# Stepwise changes to a minibinder against a Pseudoalteromonas DUF3168 domain-containing protein

Target, a DUF3168 domain-containing protein from Pseudoalteromonas (possibly a single domain of it): MIELAIPSILSLVLDNVYHIKISEMNKDAALCWRIVTDKPNDVLSRYGQRVARVQISSVSSDPLQANSLSKELRYFLRNIRGAFNGVTINSISEKETIPDYSGDPDVHRKIIDFNFHYGEQP

Starting minibinder: SRREEAARLIKEAKAELRAVFNVLGEKFMEEYYDIKEQFVYAIQNNKGPEELRAILEKLRALRAAQ

Predicted starting complex, target first:
Amino acid sequence: MIELAIPSILSLVLDNVYHIKISEMNKDAALCWRIVTDKPNDVLSRYGQRVARVQISSVSSDPLQANSLSKELRYFLRNIRGAFNGVTINSISEKETIPDYSGDPDVHRKIIDFNFHYGEQP
Amino acid sequence: SRREEAARLIKEAKAELRAVFNVLGEKFMEEYYDIKEQFVYAIQNNKGPEELRAILEKLRALRAAQ
């Protein structure tokens, strides 16, 4: 399941990783992820290939830290490949940056969608 | 134990990866990716402390070159 691979990959960037909601916010930054879609690959679906659109937020009380983490995340994911928790990542491509409309002045988010191209082990 | 040493080296390498990225010049970006790929491969394949230590030293050398 791609849901097992995502946190194992993100933990290589930052230990503080959350699914969907940040349950505890402290002085340190956090990565928060959610799956927007998870679909068979249009061309390669018969080979068990899938594409998950994953929204990943780089979150901090310090806007410079959020920006720096976001840049680090983008560069880190660019060449991630191979097996994570029984899921084979073929590639990760950056899609778009989403504006943060939350309006919370004490929390800064850099929100980016990525396409995770993957296959599950047979 | 070897497992405890590997875990310590992984934690140190993560910290060094971040430190390198924060000061990395553009002409060194390809070297950064190469070392990062080695690190990820080492984790995926449960490499021992010797390989992890070698990766950490490469990161420290890259940081020093900035």
């Amino acid at each position: 399941m791609i849901e097992l691979a995502i946190p194992s990959i993100l933990s290589l960037v930052l230990d503080n990783v959350y699914h969907i909601k940040i349950s505890e916010m402290n002085k340190d930054a956090a990565l928060c992820w959610r799956i927007v879609t998870d679909k068979p690959n249009d061309v390669l679906s018969r080979y068990g290939q899938r594409v998950a659109r994953v929204q990943i937020s780089s979150v901090s009380s310090d806007p410079l830290q959020a920006n720096s983490l976001s840049k680090e995340l983008r560069y880190f994911l660019r060449n991630i490949r191979g097996a994570f928790n029984g899921v084979t990542i073929n590639s990760i491509s950056e899609k778009e940056t989403i504006p943060d409309y939350s309006g919370d002045p004490d929390v800064h988010r850099k929100i980016i969608d990525f396409n995770f191209h993957y296959g599950e082990q047979p | 134990s070897r497992r405890e040493e590997a875990a310590r080296l992984i934690k140190e390498a993560k910290a060094e990866l971040r430190a390198v990225f924060n000061v990395l010049g553009e002409k060194f970006m390809e070297e950064y990716y190469d070392i990062k790929e080695q690190f990820v491969y080492a984790i995926q394949n449960n490499k021992g402390p010797e390989e992890l230590r070698a990766i950490l030293e490469k990161l420290r050398a890259l940081r020093a070159a900035q």

All structures and binding effects described here are computed estimates that would need to be confirmed by experiment.

## Step 1: K36Q+V40I+R53K

The starting design served as the first baseline. In binder helix 2, K36 lay against target F76 and hydrogen-bonded to its backbone, while V40 contacted target I80. R53, in helix 3, had no lasting target contact.

Predicted affinity decreased, and the changes were dropped. Q36 still touched F76 but hydrogen-bonded to target N79 instead, I40 spread across target F76, N79 and I80, and K53 stayed off the interface. Binder R18 gained a backbone bond to target V13, while binder Y33 lost one to target Y75. The rearranged bonding may have been less favorable, but no single change could be blamed.

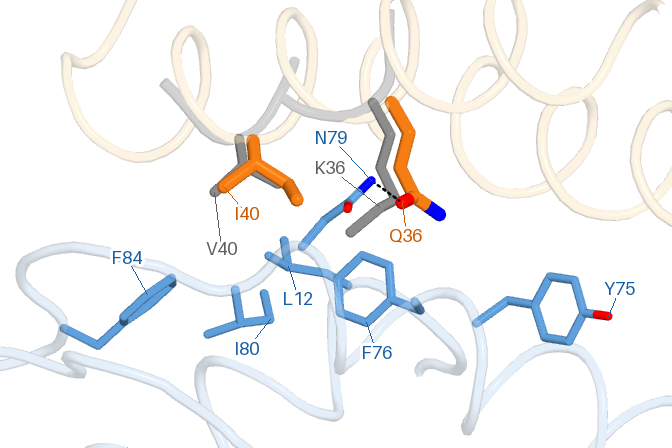
V40I and K36Q near target F76, N79 and I80, with old side chains in gray, new ones in orange and target residues in blue. Throughout, dashed lines are the polar contacts of just the one model drawn; the text follows the consensus of the predictions, so the two can differ.

## Step 2: R18M+Q44V

R18, in binder helix 1, formed a salt bridge with target E72. Q44, in helix 2, bonded to the backbone of target R81 and rested on F84.

The pair was predicted to be severely damaging and was discarded. No reliable bound structure emerged. Both replacements are nonpolar, so the loss of polar anchors on both helices was a plausible cause.

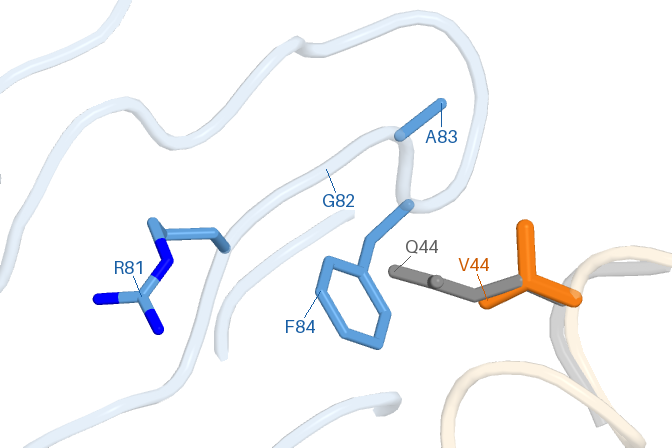
Q44V near target R81, A83 and F84, with the variant superimposed on the earlier design's pose.

## Step 3: K14N+R18A

Binder K14, in helix 1, paired with target D15, bonded to the S11 backbone and touched L12. One turn along, R18 paired with target E72.

Predicted binding weakened sharply, so the baseline stood. The variant could not be placed with confidence. Short, neutral side chains cannot form these salt bridges, suggesting that the target's acidic residues favored long, positively charged partners.

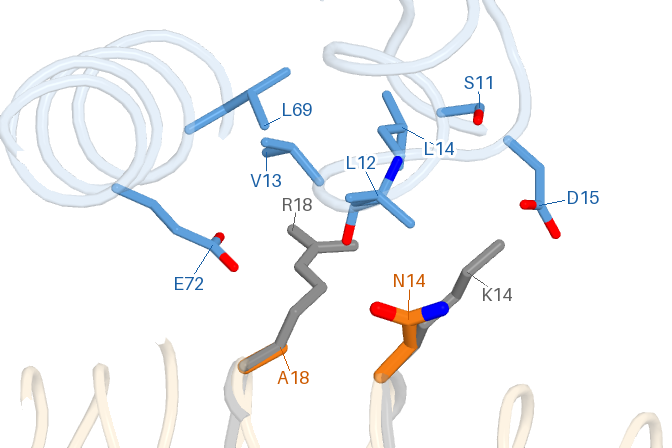
K14N and R18A near target S11, L12, D15 and E72, with the variant superimposed on the earlier design's pose.

## Step 4: G25K+K36R

G25 sat in a binder loop without a stable target contact, and K36 engaged target F76.

Predicted affinity fell steeply, and neither change was kept. The binding mode became uncertain. The loop may have needed glycine's backbone freedom, or arginine's broader tip may have fitted poorly beside F76.

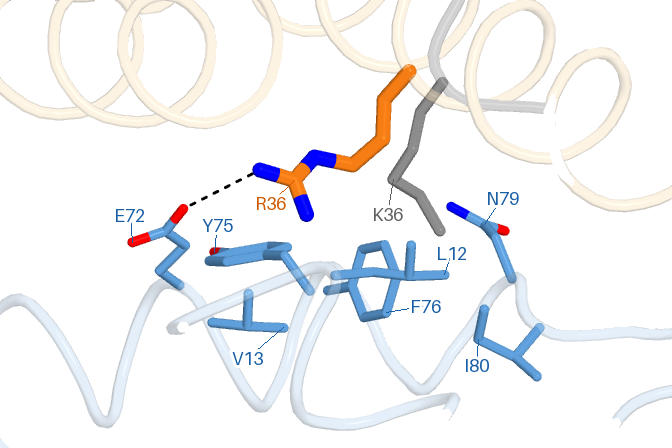
K36R near target Y75, F76, N79 and I80.

## Step 5: V40I

Binder V40, which contacted target I80, was now changed alone.

The change was predicted to be highly damaging and was rejected. No dependable pose was found, perhaps because there was little room for an extra methylene group. The same change had been modelled at the interface in step 1, so its effect apparently depended on the accompanying changes.

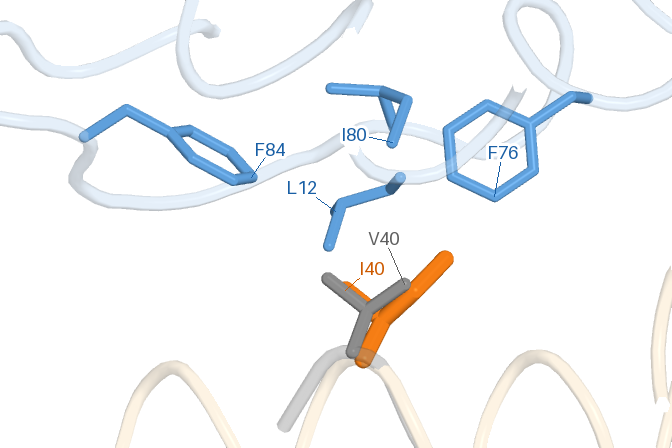
V40I near target L12, F76, I80 and F84.

## Step 6: F21S+I35A+K36Q

F21, in binder helix 1, lay across target K71, E72 and Y75. In helix 2, I35 had no persistent target contact and K36 bonded to the backbone of target F76.

This combination was predicted to be advantageous and became the baseline. The binder shifted on the target. S21 touched target F76 and hydrogen-bonded to N79 and the Y75 backbone. Q36 bonded to the backbone of target N79 and R81 and contacted I80, while A35 remained off the interface.

Binder R18 gained contacts with target F76 and the L12 backbone, and binder Y33 reached target R81. Binder N22 lost its bond to target S68, binder M29 its packing against target Y75, and Y33 its bond to the Y75 backbone. Removing the phenyl ring may have allowed a new seating in which glutamine, both a hydrogen-bond donor and an acceptor, suited the target loop. The individual contributions were not separated.

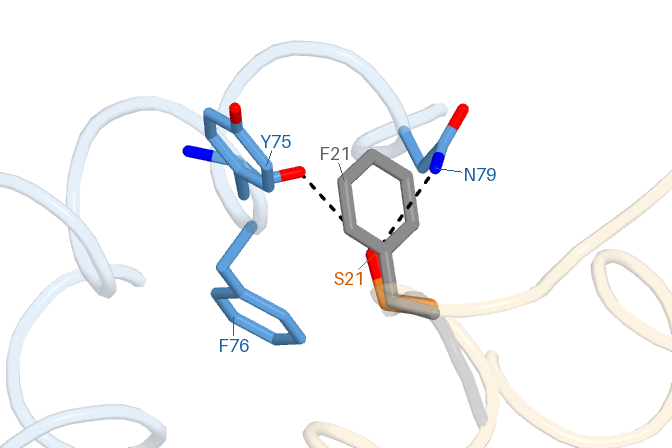
F21S near target Y75, F76 and N79, with the old binder superimposed on the new pose.

## Step 7: N22M+M29Q

In the shifted pose, binder N22 (helix 1) only grazed target Y75, and M29 (helix 2) scarcely reached target N79.

Predicted affinity increased, and both changes were carried forward. M22 lay against target K71, E72 and Y75, the patch once covered by F21, whereas Q29 made no lasting contact. Binder Y32 came to rest on target N79, and S21 lost two of its hydrogen bonds. The longer reach at position 22 may have helped, although M29Q could also have contributed.

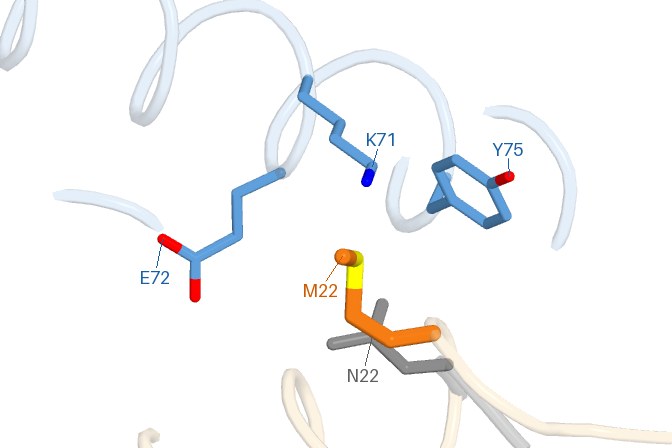
N22M near target K71, E72 and Y75.

## Step 8: Q44E

Binder Q44 now had only marginal contact with target A83, F84 and N85.

The change was predicted to strengthen binding and entered the baseline. E44 hydrogen-bonded to the backbone of target N85. A carboxylate is a strong acceptor for backbone NH groups, and it probably secured this part of helix 2 to the target loop.

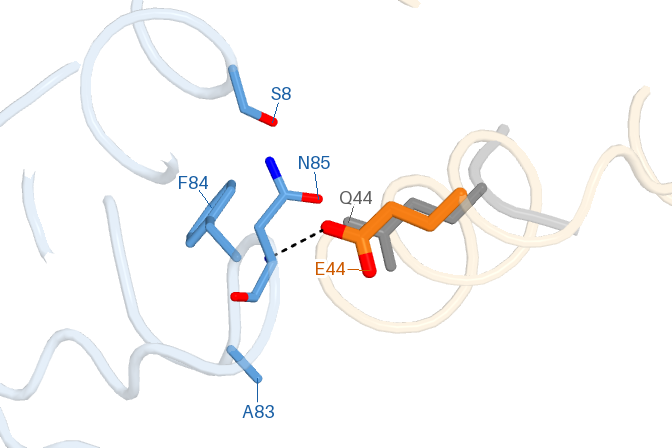
Q44E near target A83, F84 and N85.

## Step 9: L24S+V40L

L24, in the binder loop, brushed target N79. V40 had settled against target F84.

A large drop in affinity was predicted, and the pair was set aside. The complex could not be modelled confidently. Leucine may have crowded F84, or serine may have deprived the binder loop of nonpolar support.

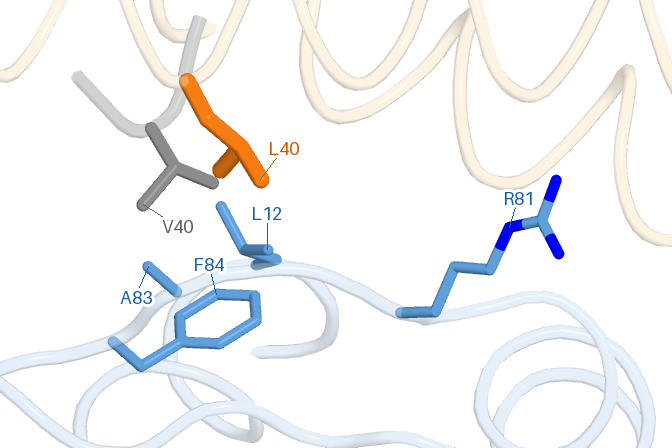
V40L near target L12, R81, A83 and F84.

## Step 10: S21A+L24Q

Binder S21 touched target F76 and bonded to N79 through its own backbone. L24 lay at the fringe of N79.

The changes were predicted to weaken binding and were not retained. A21 contacted F76 and N79 without the backbone bond, Q24 formed a hydrogen bond to N79, and binder F39 moved against target L12. The new, probably exposed bond may not have made up for the one lost.

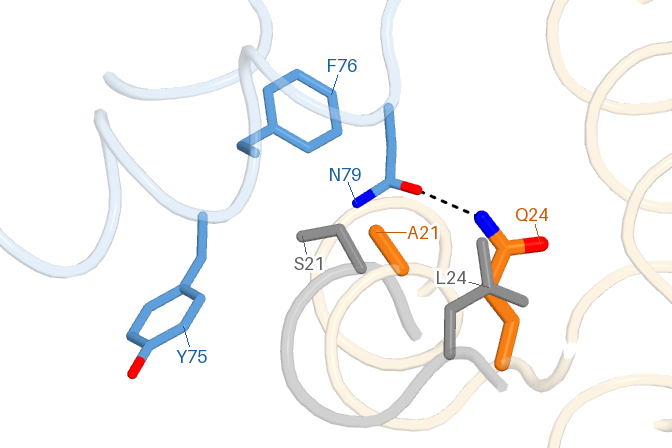
S21A and L24Q near target Y75, F76 and N79.

## Step 11: L17F+Y32F

Binder L17 (helix 1) rested on target F76, and Y32 (helix 2) on target N79.

Predicted affinity decreased greatly, leaving the baseline in place. Both phenylalanines kept those contacts, but binder Q36 lost its bond to the N79 backbone. Extra bulk at position 17 or the missing hydroxyl at position 32 may have disturbed the fit around N79.

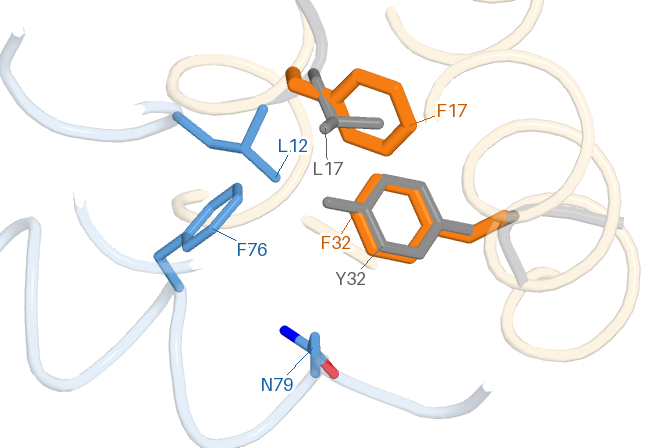
L17F and Y32F near target L12, F76 and N79.

## Step 12: M22Q

In the current baseline, the main contact of binder M22 was target Y75.

The change was predicted to be tolerated, with no clear gain, so methionine stayed. Q22 contacted target Y75 and E72 and bonded to the E72 backbone. The two side chains are similar in length, which suggested that reach mattered more here than hydrophobicity.

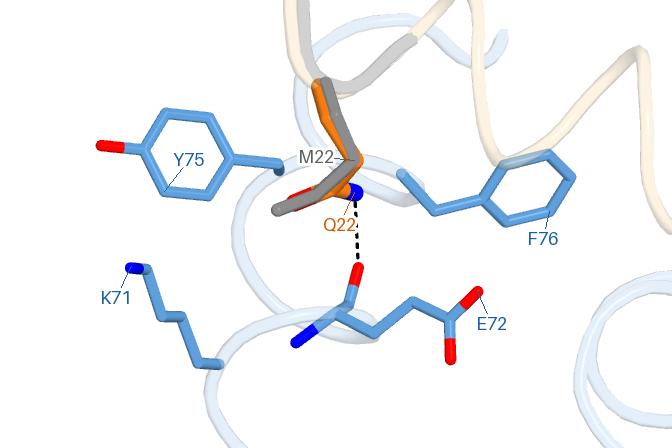
M22Q near target K71, E72, Y75 and F76.

## Step 13: K14R+R18K+Y33E

Binder K14 engaged target S11, L12 and D15. R18 paired with target E72, bonded to the L12 backbone and touched V13 and F76. Y33, in helix 2, lay against target N79 and R81.

Together these were predicted to be severely damaging, and they were discarded. No trustworthy pose resulted. Although both positive charges were preserved, lysine may have been unable to reproduce the network of R18, and glutamate lacked the ring of Y33. Any of the three changes could have been responsible.

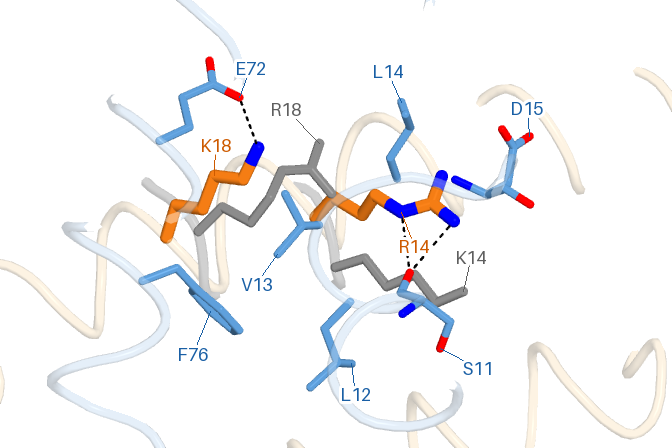
R18K and K14R near target S11, L12, V13, D15, E72 and F76.

## Step 14: Y32R

The ring of binder Y32 lay against target N79.

Arginine was predicted to weaken binding greatly and was not adopted. R32 hardly reached N79. A flexible, charged chain was probably a poor substitute for a flat ring, although step 11 showed that a ring here did not guarantee a favorable prediction.

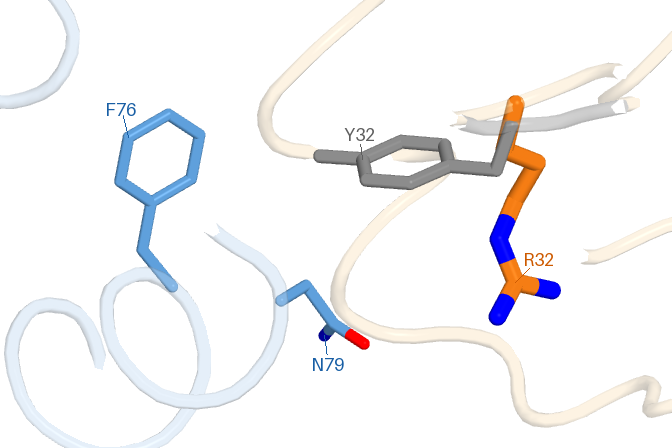
Y32R near target F76 and N79.

## Step 15: M22K+V40L+I43W

Binder M22 contacted target Y75, V40 contacted target F84, and I43, in helix 2, lightly touched target L12.

Predicted affinity dropped sharply, and the baseline was kept. The bound arrangement was again uncertain. Leucine and tryptophan may have overfilled the space near L12 and F84, and lysine may have been repelled by target K71.

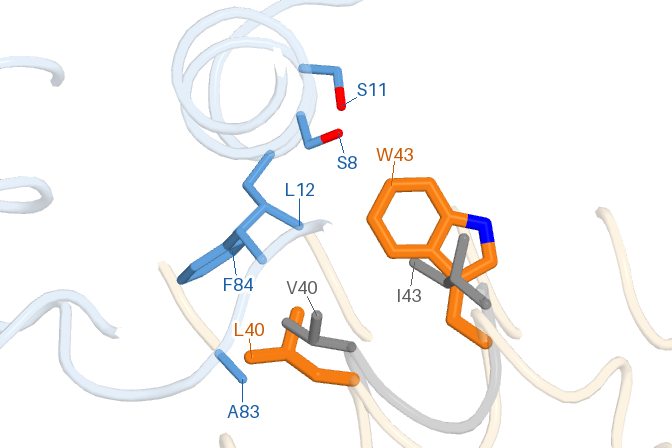
V40L and I43W near target S8, S11, L12, A83 and F84.

## Step 16: F39Y

Binder F39, in helix 2, made only glancing contact with target L12.

The added hydroxyl was predicted to be highly damaging, and phenylalanine was retained. Y39 sat more firmly on L12 and binder M22 regained contact with target E72, so the contacts did not explain the result. One possibility was a hydroxyl buried without a bonding partner.

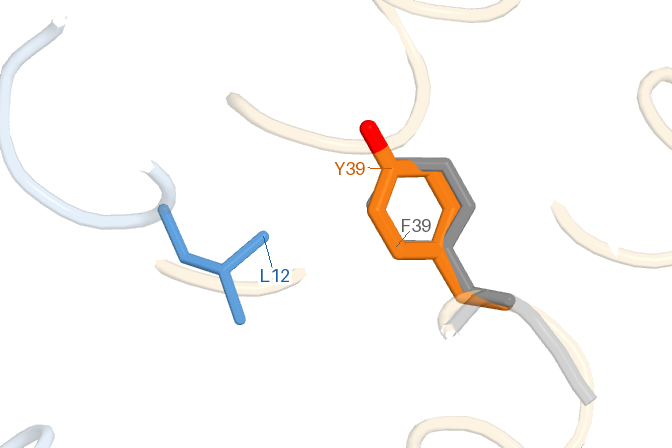
F39Y beside target L12.

## Step 17: I43A

Binder I43 sat at the edge of target L12.

Predicted affinity decreased, and the change was dropped. A43 had no lasting target contact, and binder L17 lost its contact with target F76. Isoleucine therefore seemed to support the neighboring packing despite its slight direct role.

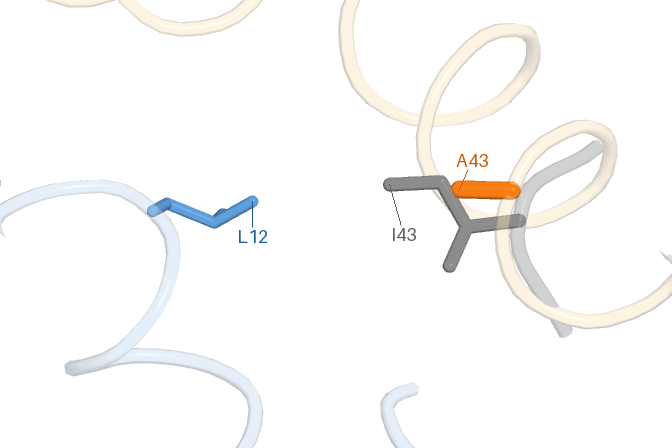
I43A beside target L12.

## Final design

The best design was the baseline from step 8, carrying F21S+N22M+M29Q+I35A+K36Q+Q44E. Its interface was modelled with confidence, and its predicted binding was much stronger than that of the starting design.

Final minibinder: SRREEAARLIKEAKAELRAVSMVLGEKFQEEYYDAQEQFVYAIENNKGPEELRAILEKLRALRAAQ

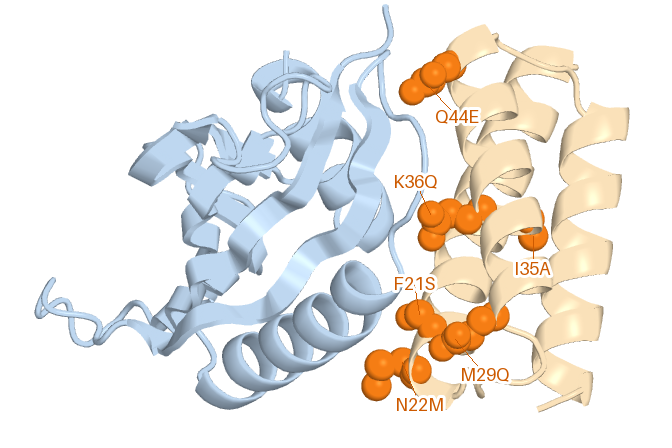
The final complex, with the target in pale blue, the binder in pale orange and side chains that differ from the start as orange spheres.

## What the predictions favor

On binder helix 1, the predictions favored K14 and R18 opposite target D15 and E72, with both also bonding to backbone at target S11 and L12. Leucine at 17 and a small serine at 21 lay against target F76. Position 22 suited a long, neutral side chain, either methionine or glutamine, reaching target Y75.

On helix 2, they favored tyrosines at 32 and 33 around target N79 and R81, and polar groups able to bond to the target's loop backbone: Q36 at N79 and R81, and E44 at N85. Compact, nonpolar V40 faced target F84, with F39 and I43 bordering target L12. Several of these preferences rested only on combined changes.

The predictions argued against disturbing the basic pair on helix 1, enlarging position 40, placing arginine at 32, adding a hydroxyl at 39 or trimming position 43 to alanine. Added contacts alone did not reliably indicate stronger predicted binding.